# Designing a nanobody against ribosomal protein uL22

The target was uL22, a protein of the large ribosomal subunit, from the Bacteroidota/Chlorobiota group.

Target sequence: MQARAVRRHIRSSPLKMRRVINLVRDRSVPEAVAILDYMPQKVTGVVEKTIRSAVYNLMDQHDERFDEGALKLKEIRADEGPTFQRHQARARGRAAPIRKRTTHLKVVVAVEEEAPEEAAA

Starting nanobody: QVQLQESGGGLVQAGGSLRLSCATSTHSPLILAMAWFRQAPGKEREFVAVLILKGGSTDYANSVKNRFTISRDNAKNTVYLQMNSLKPEDTAVYYCAALYPPSDYRSPENYRNWGQGTQVTVSS

A model of the two together, with the target as the first chain:
């Protein structure tokens, strides 16, 4: 049982996004959300919202109840999106082009089955 | 998905008060908001109140504003609905629900985690 969410054209660099992703990659979904909720940054907020959307998609697509502690981040990755050029407001008589990197964020959440009890323990 | 259990319903005279409780089986960082809905016989579920867990913001249906108060006790994983100045029109089954998505909290369609409901009856 799994579901995904994708957020495209995030106004942040892939490098900055990957730093946030790496903080939570090895955590359960509830732990990841809790960590990100304590970090009031734009990038962490976007990651948190995308994870929450994937969880809702799981709940919407599947009628089965599940243990929230068994939710894992099966995939969380940041891909480079388009780079946009814009001009900052004039400073001292010149227009300076500014390159704005973007990121595409993909999150897949899955319910991991508990390891079977060892029959020969 | 945590389990939700409502309690505190019953029979009360008009003008009286009741306090409903909604206990969650455990803490869940995945829940964004807790809400109360109600359903009178032959009617659709209608929004009553919501508590946004981050920041503590609340919102109410116009029909209950200034009479009902939603609150929580995080130590007990419990959300409350204090209902004052009750009217016969408030008679319904009251449901607790947990909001997981960042979506419209007034729409019952956005809730996948519901309690069983508790009956509130307000006599004339």

The site was mostly helical. It included the target's Val29, Pro30, Val33 and Asp37, a helical face running from Lys49 to Asp60, and the nearby Arg65, Phe66 and Glu68. Numbering is sequential along each chain and follows no antibody scheme. All structures and binding outcomes were computed, not measured.

Each design was compared with the baseline, the best design up to that point, beginning with the starting nanobody.

## 1. K54L and P102V

The binder's Lys54, in CDR2, formed a salt bridge with target Asp37, while Pro102, in CDR3, only grazed target Ser53. Once K54L and P102V were introduced, the binder was predicted to bind far more loosely.

No reliable binding pose emerged. Leucine cannot pair with a negative charge, which may have mattered, but the two edits could not be separated.

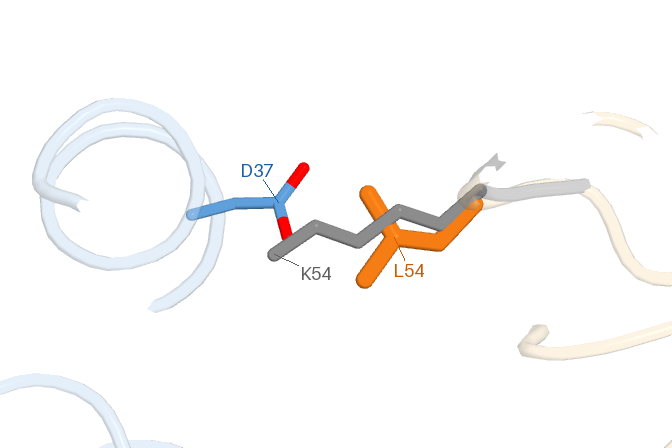
K54L laid onto the earlier pose near Asp37, with the old side chain gray, the new one orange and the target residue blue. Each close-up shows one of several predicted models, with close polar atoms joined by dashes; the text follows the consensus of the predictions, so the two can differ.

## 2. I31K and K54Y

This design replaced Ile31 in CDR1, which brushed target Arg52, and Lys54, the partner of target Asp37. The pair was predicted to strongly disfavor complex formation.

The binder could not be placed with confidence. Tyrosine cannot form the salt bridge either, and a lysine near target Arg52 might add repulsion.

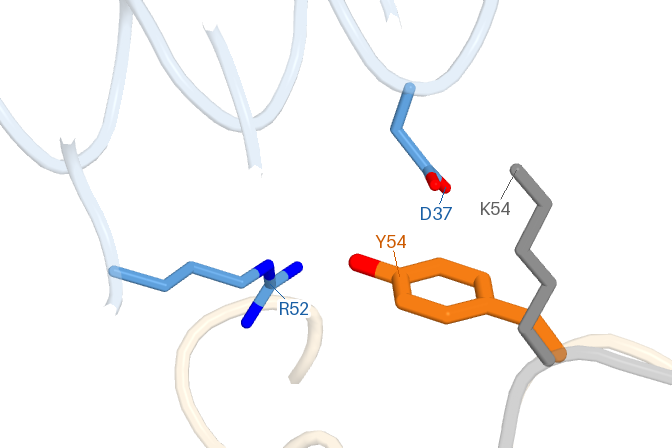
K54Y laid onto the earlier pose, with target Asp37 and Arg52.

## 3. L32F and Y100S

Leu32 in CDR1 rested against target Arg52. Tyr100 in CDR3 lay against target Met59 and Glu68, hydrogen bonding to the latter. Grafting both edits onto the baseline greatly loosened its predicted grip.

The pose was uncertain. Serine may have been too short to replace the ring, or phenylalanine too bulky for its place.

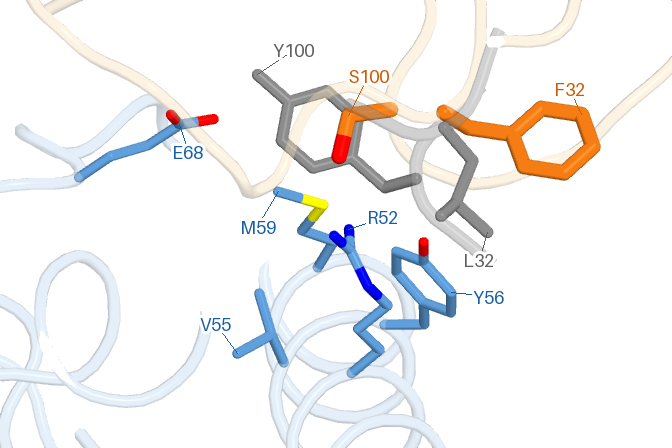
Y100S and L32F, with target Arg52, Met59 and Glu68.

## 4. P101F

Pro101 in CDR3 touched only target Tyr56. The prediction for the P101F variant was that it bound better, and it became the baseline.

Phenylalanine reached target Lys49, Arg52 and Ser53 as well as Tyr56. Its broad ring probably helped by covering more of the helix, where lysine and arginine offer long hydrocarbon stems. The binder also gained hydrogen bonds from its Tyr100 backbone to target Arg52 and from Asn113 to target Arg65, while its Gln1 backbone lost one to that same Arg65.

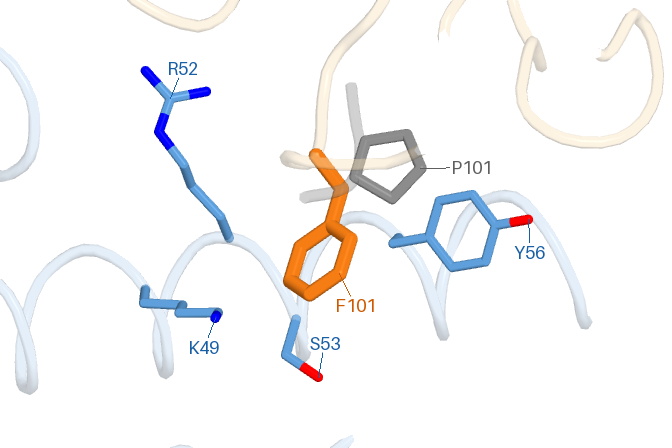
P101F, with target Lys49, Arg52, Ser53 and Tyr56.

## 5. Y100H

The binder's Tyr100 contacted target Met59 and Glu68 through its side chain, and target Arg52 through its backbone. According to the structural model, Y100H sharply decreased binding.

Histidine kept both hydrogen bonds and the Met59 contact but no longer packed against Glu68. The binder's Gln1 and Asn113 each lost a hydrogen bond too. Hydrogen bonding alone was apparently not enough without the larger ring.

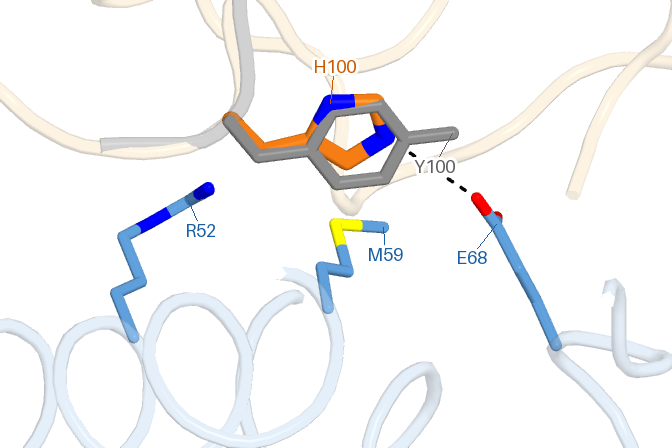
Y100H, with target Arg52, Met59 and Glu68.

## 6. L30W and R112Y

Leu30 in CDR1 nestled among target Val29, Pro30, Val33 and Glu68. Arg112 in CDR3 lay along target Tyr56 and Met59 and formed a salt bridge with Asp60. With both edits introduced, the computed verdict was severe impairment.

No dependable pose was found. Tryptophan may have overfilled the space that held leucine, although R112Y could have contributed.

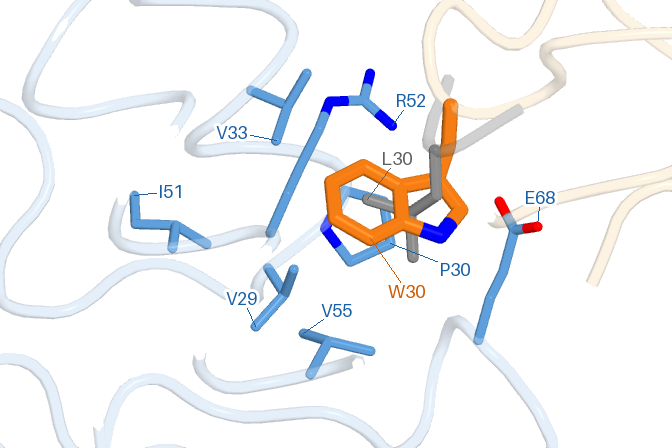
L30W, with target Val29, Pro30, Val33 and Glu68.

## 7. P29Y and Y100R

Pro29 in CDR1 touched target Pro30 and Ala34, and Tyr100 spanned target Met59 and Glu68. Once both were replaced, the binder was expected to bind much more weakly.

Its placement was unresolved. Losing proline might have relaxed CDR1, and flexible arginine was probably a poor substitute for an aromatic ring.

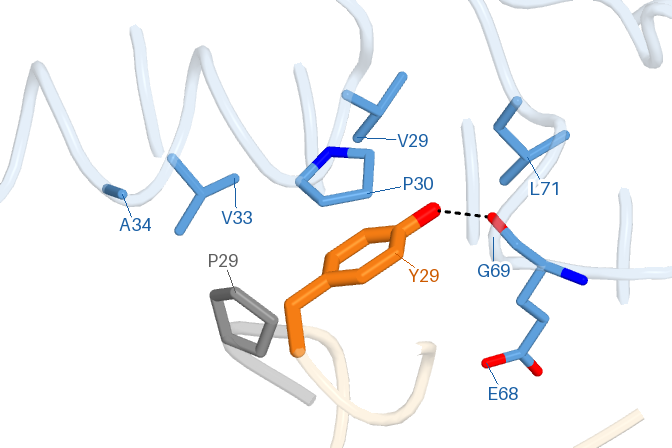
P29Y, with target Val29, Pro30, Val33 and Ala34.

## 8. F101Y and R112L

The binder's Phe101 covered target Lys49, Arg52, Ser53 and Tyr56, while Arg112 met target Tyr56, Met59 and Asp60. Together, the edits were predicted to favor complex formation, and both entered the baseline.

Each new side chain touched the same residues as its predecessor, and the salt bridge to target Asp60 disappeared, so the contacts did not explain the gain. Leucine may suit the nonpolar surfaces of target Tyr56 and Met59, but neither edit could be credited alone.

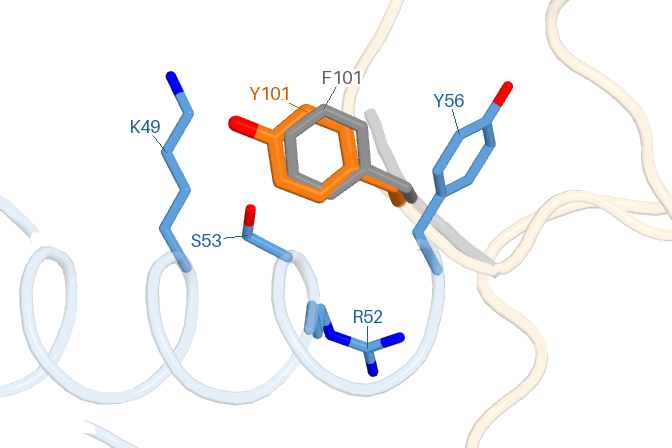
F101Y, with target Lys49, Arg52, Ser53 and Tyr56.

## 9. Y100L

Leucine replaced the binder's Tyr100, which sat against target Met59 and hydrogen bonded to target Glu68. Grafting Y100L onto the baseline greatly weakened its modelled hold.

No trustworthy pose remained. Leucine is hydrophobic but has neither ring nor hydroxyl, suggesting that nonpolar bulk alone was insufficient.

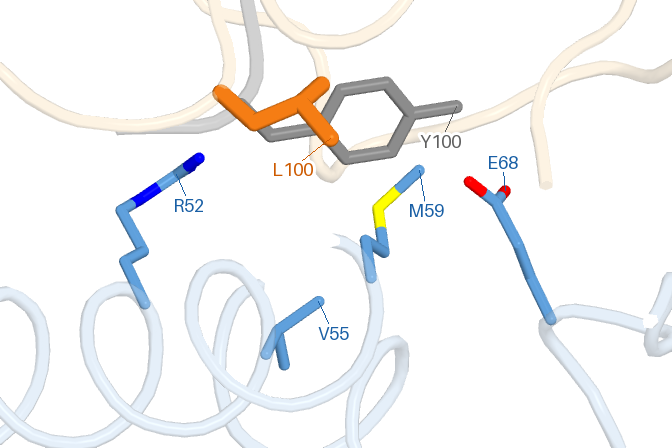
Y100L, with target Arg52, Val55, Met59 and Glu68.

## 10. Y100S

Y100S was now made alone, removing the ring beside target Met59 and Glu68. This variant, as modelled, bound far worse.

Serine retained only the backbone hydrogen bond to target Arg52. The binder's Pro29 and Tyr101 gained hydrogen bonds, while its Gln1 and Val2 each lost one. Serine was probably too short to bridge the site, which could also account for design 3.

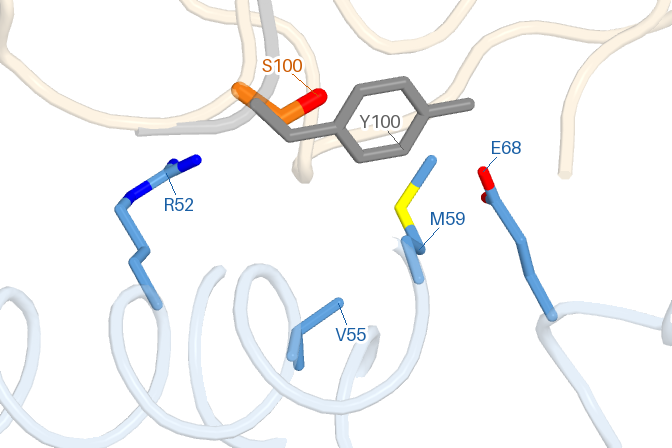
Y100S, with target Arg52, Val55, Met59 and Glu68.

## 11. L53W and Y101P

The binder's Leu53, in CDR2, had no lasting target contact, whereas Tyr101 covered the target helix from Lys49 to Tyr56. The structural model indicated a large decrease in binding.

Tryptophan found no steady partner either. Proline touched only target Tyr56, and the binder's Tyr100 lost its backbone bond to target Arg52. Reduced helix coverage was a likely cause, though an indirect effect of L53W remained possible.

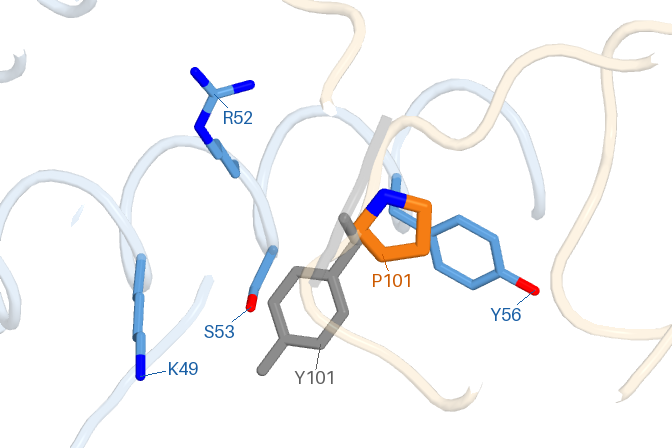
Y101P, with target Lys49, Arg52, Ser53 and Tyr56.

## 12. A33G and Y101P

The same replacement of the helix-covering Tyr101 was paired with an edit at Ala33, a CDR1 residue without steady target contact. The predicted verdict was impairment.

Glycine made no steady contact, and proline again reached only target Tyr56. The binder's Tyr100 and Glu109 lost backbone hydrogen bonds, and its Pro102 left target Lys49. The loss was milder than in design 11, a difference the contacts did not explain.

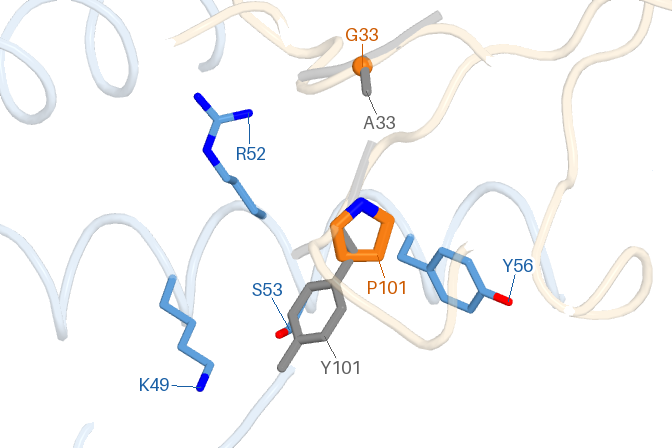
Y101P and A33G, with target Lys49, Arg52, Ser53 and Tyr56.

## 13. L30E and Y101E

The binder's Leu30 occupied the patch around target Val29, Pro30 and Val33, and Tyr101 lay across target Arg52 and Tyr56. Once both became glutamate, predicted binding was far looser.

The complex had no convincing pose. Burying a charge on the nonpolar patch would probably be costly, as would giving up the ring.

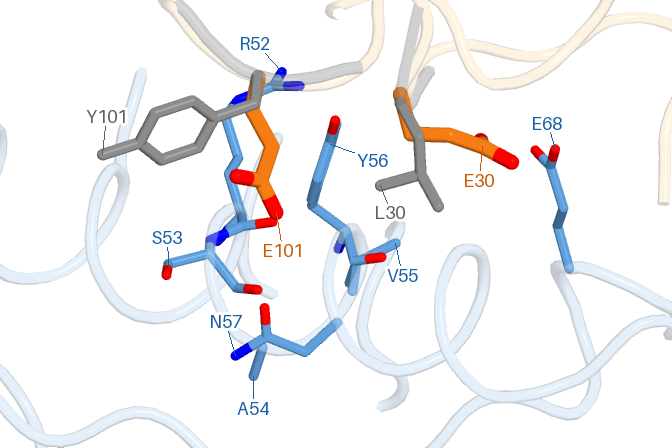
L30E and Y101E laid onto the earlier pose, with target Arg52, Ser53, Tyr56 and Glu68.

## 14. Y101Q and L112I

The binder's Tyr101 stretched from target Lys49 to Tyr56, and Leu112 touched target Tyr56, Met59 and Asp60. These edits were expected to heavily disfavor complex formation.

Isoleucine kept leucine's partners, but glutamine lost target Lys49 and Ser53, and the binder's Gln1 lost a hydrogen bond to target Phe66. This pointed toward the missing ring, without excluding an effect of isoleucine's different branching.

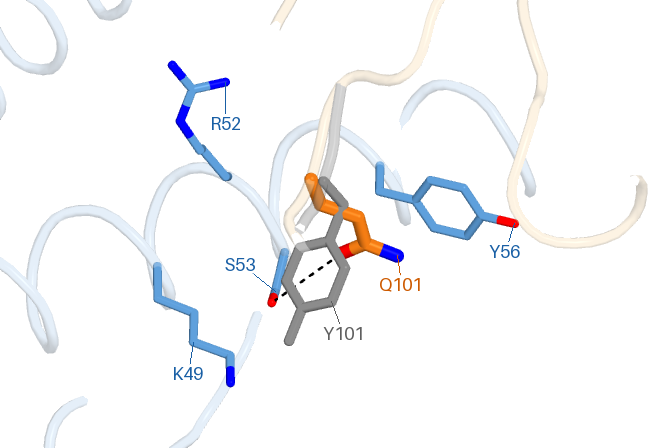
Y101Q, with target Lys49, Arg52, Ser53 and Tyr56.

## 15. N113D

Asn113 in CDR3 made only glancing contact with target Met59 and Arg65. Grafting N113D onto the baseline left its computed grip much looser.

Aspartate formed a salt bridge with target Arg65. However, the binder's Gln1 and Val2 lost backbone hydrogen bonds to target Phe66 and Glu68 respectively, and its Tyr100 stopped packing against that glutamate. The new charge pair may have disturbed more valuable contacts around it.

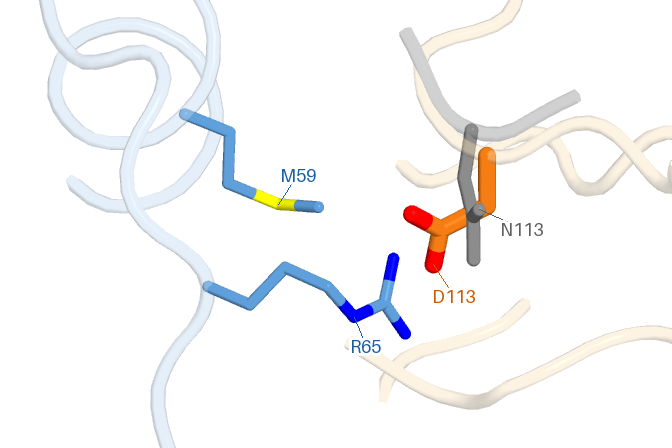
N113D, with target Met59 and Arg65.

## 16. L30D and E109V

The binder's Leu30 sat on the target's nonpolar patch, and Glu109 in CDR3 made a backbone hydrogen bond to target Tyr56. The prediction for this variant was far worse binding.

No pose could be assigned confidently. Valine can in principle keep a backbone bond, so a charge at position 30 seemed the likelier cause.

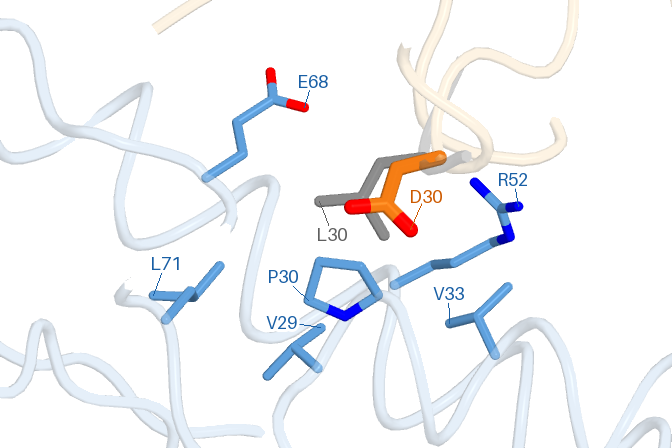
L30D laid onto the earlier pose, with target Val29, Pro30, Val33 and Glu68.

## 17. L30F and Y101L

The binder's Leu30 touched target Val29, Pro30, Val33 and Glu68, while Tyr101 covered target Lys49, Arg52, Ser53 and Tyr56. According to the model, the two edits greatly decreased binding.

Phenylalanine reached target Val55 and Leu71 but lost Val33, and leucine kept only target Arg52 and Tyr56. The binder's Gln1 and Val2 also lost hydrogen bonds. Both replacements were hydrophobic, so shape probably mattered at one or both positions.

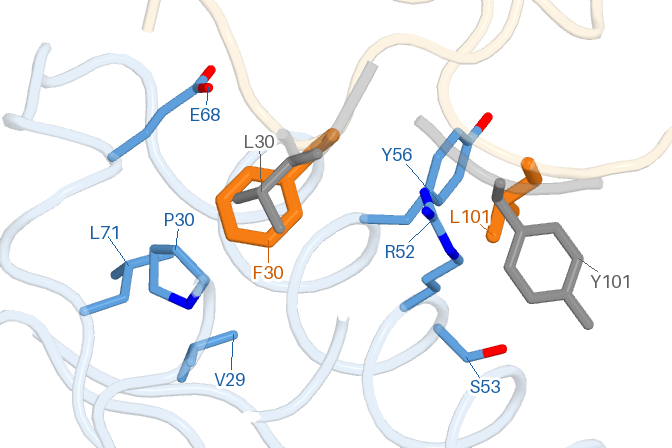
L30F and Y101L, with target Val29, Pro30, Arg52, Tyr56 and Leu71.

## What the target wants from a binder

Design 8 was the best overall. It carried P101Y and R112L relative to the start and was predicted to bind far better, with a confidently modelled interface.

Final sequence: QVQLQESGGGLVQAGGSLRLSCATSTHSPLILAMAWFRQAPGKEREFVAVLILKGGSTDYANSVKNRFTISRDNAKNTVYLQMNSLKPEDTAVYYCAALYYPSDYRSPENYLNWGQGTQVTVSS

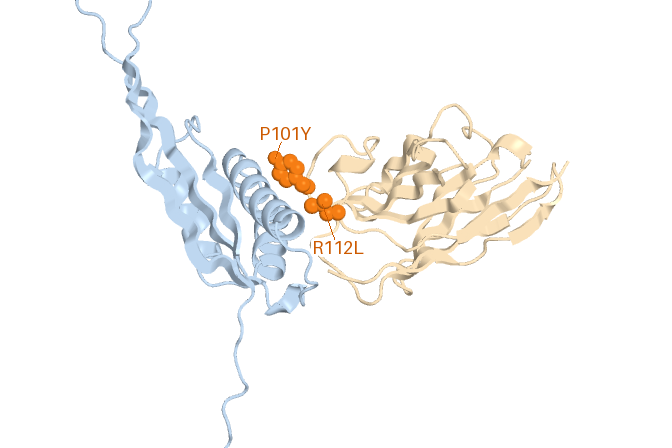
The final complex, with the target pale blue, the binder pale orange and the side chains changed from the start as orange spheres.

The predictions favored two adjacent aromatic residues in CDR3: tyrosine at 100, to pack against target Met59 and Glu68 and hydrogen bond to the latter, and tyrosine or phenylalanine at 101, to cover the target helix from Lys49 to Tyr56. Leucine served at binder position 112 without a salt bridge.

They also favored keeping the binder's Leu30 on the nonpolar patch and its Lys54 beside target Asp37, although that evidence came only from paired edits. The binder's framework residues Gln1 and Val2 held target Arg65, Phe66 and Glu68, largely through backbone hydrogen bonds.

The predictions argued against smaller or nonaromatic side chains at binder positions 100 and 101, charged or bulkier ones at 30, and aspartate at 113, where a new salt bridge came with the loss of neighboring contacts.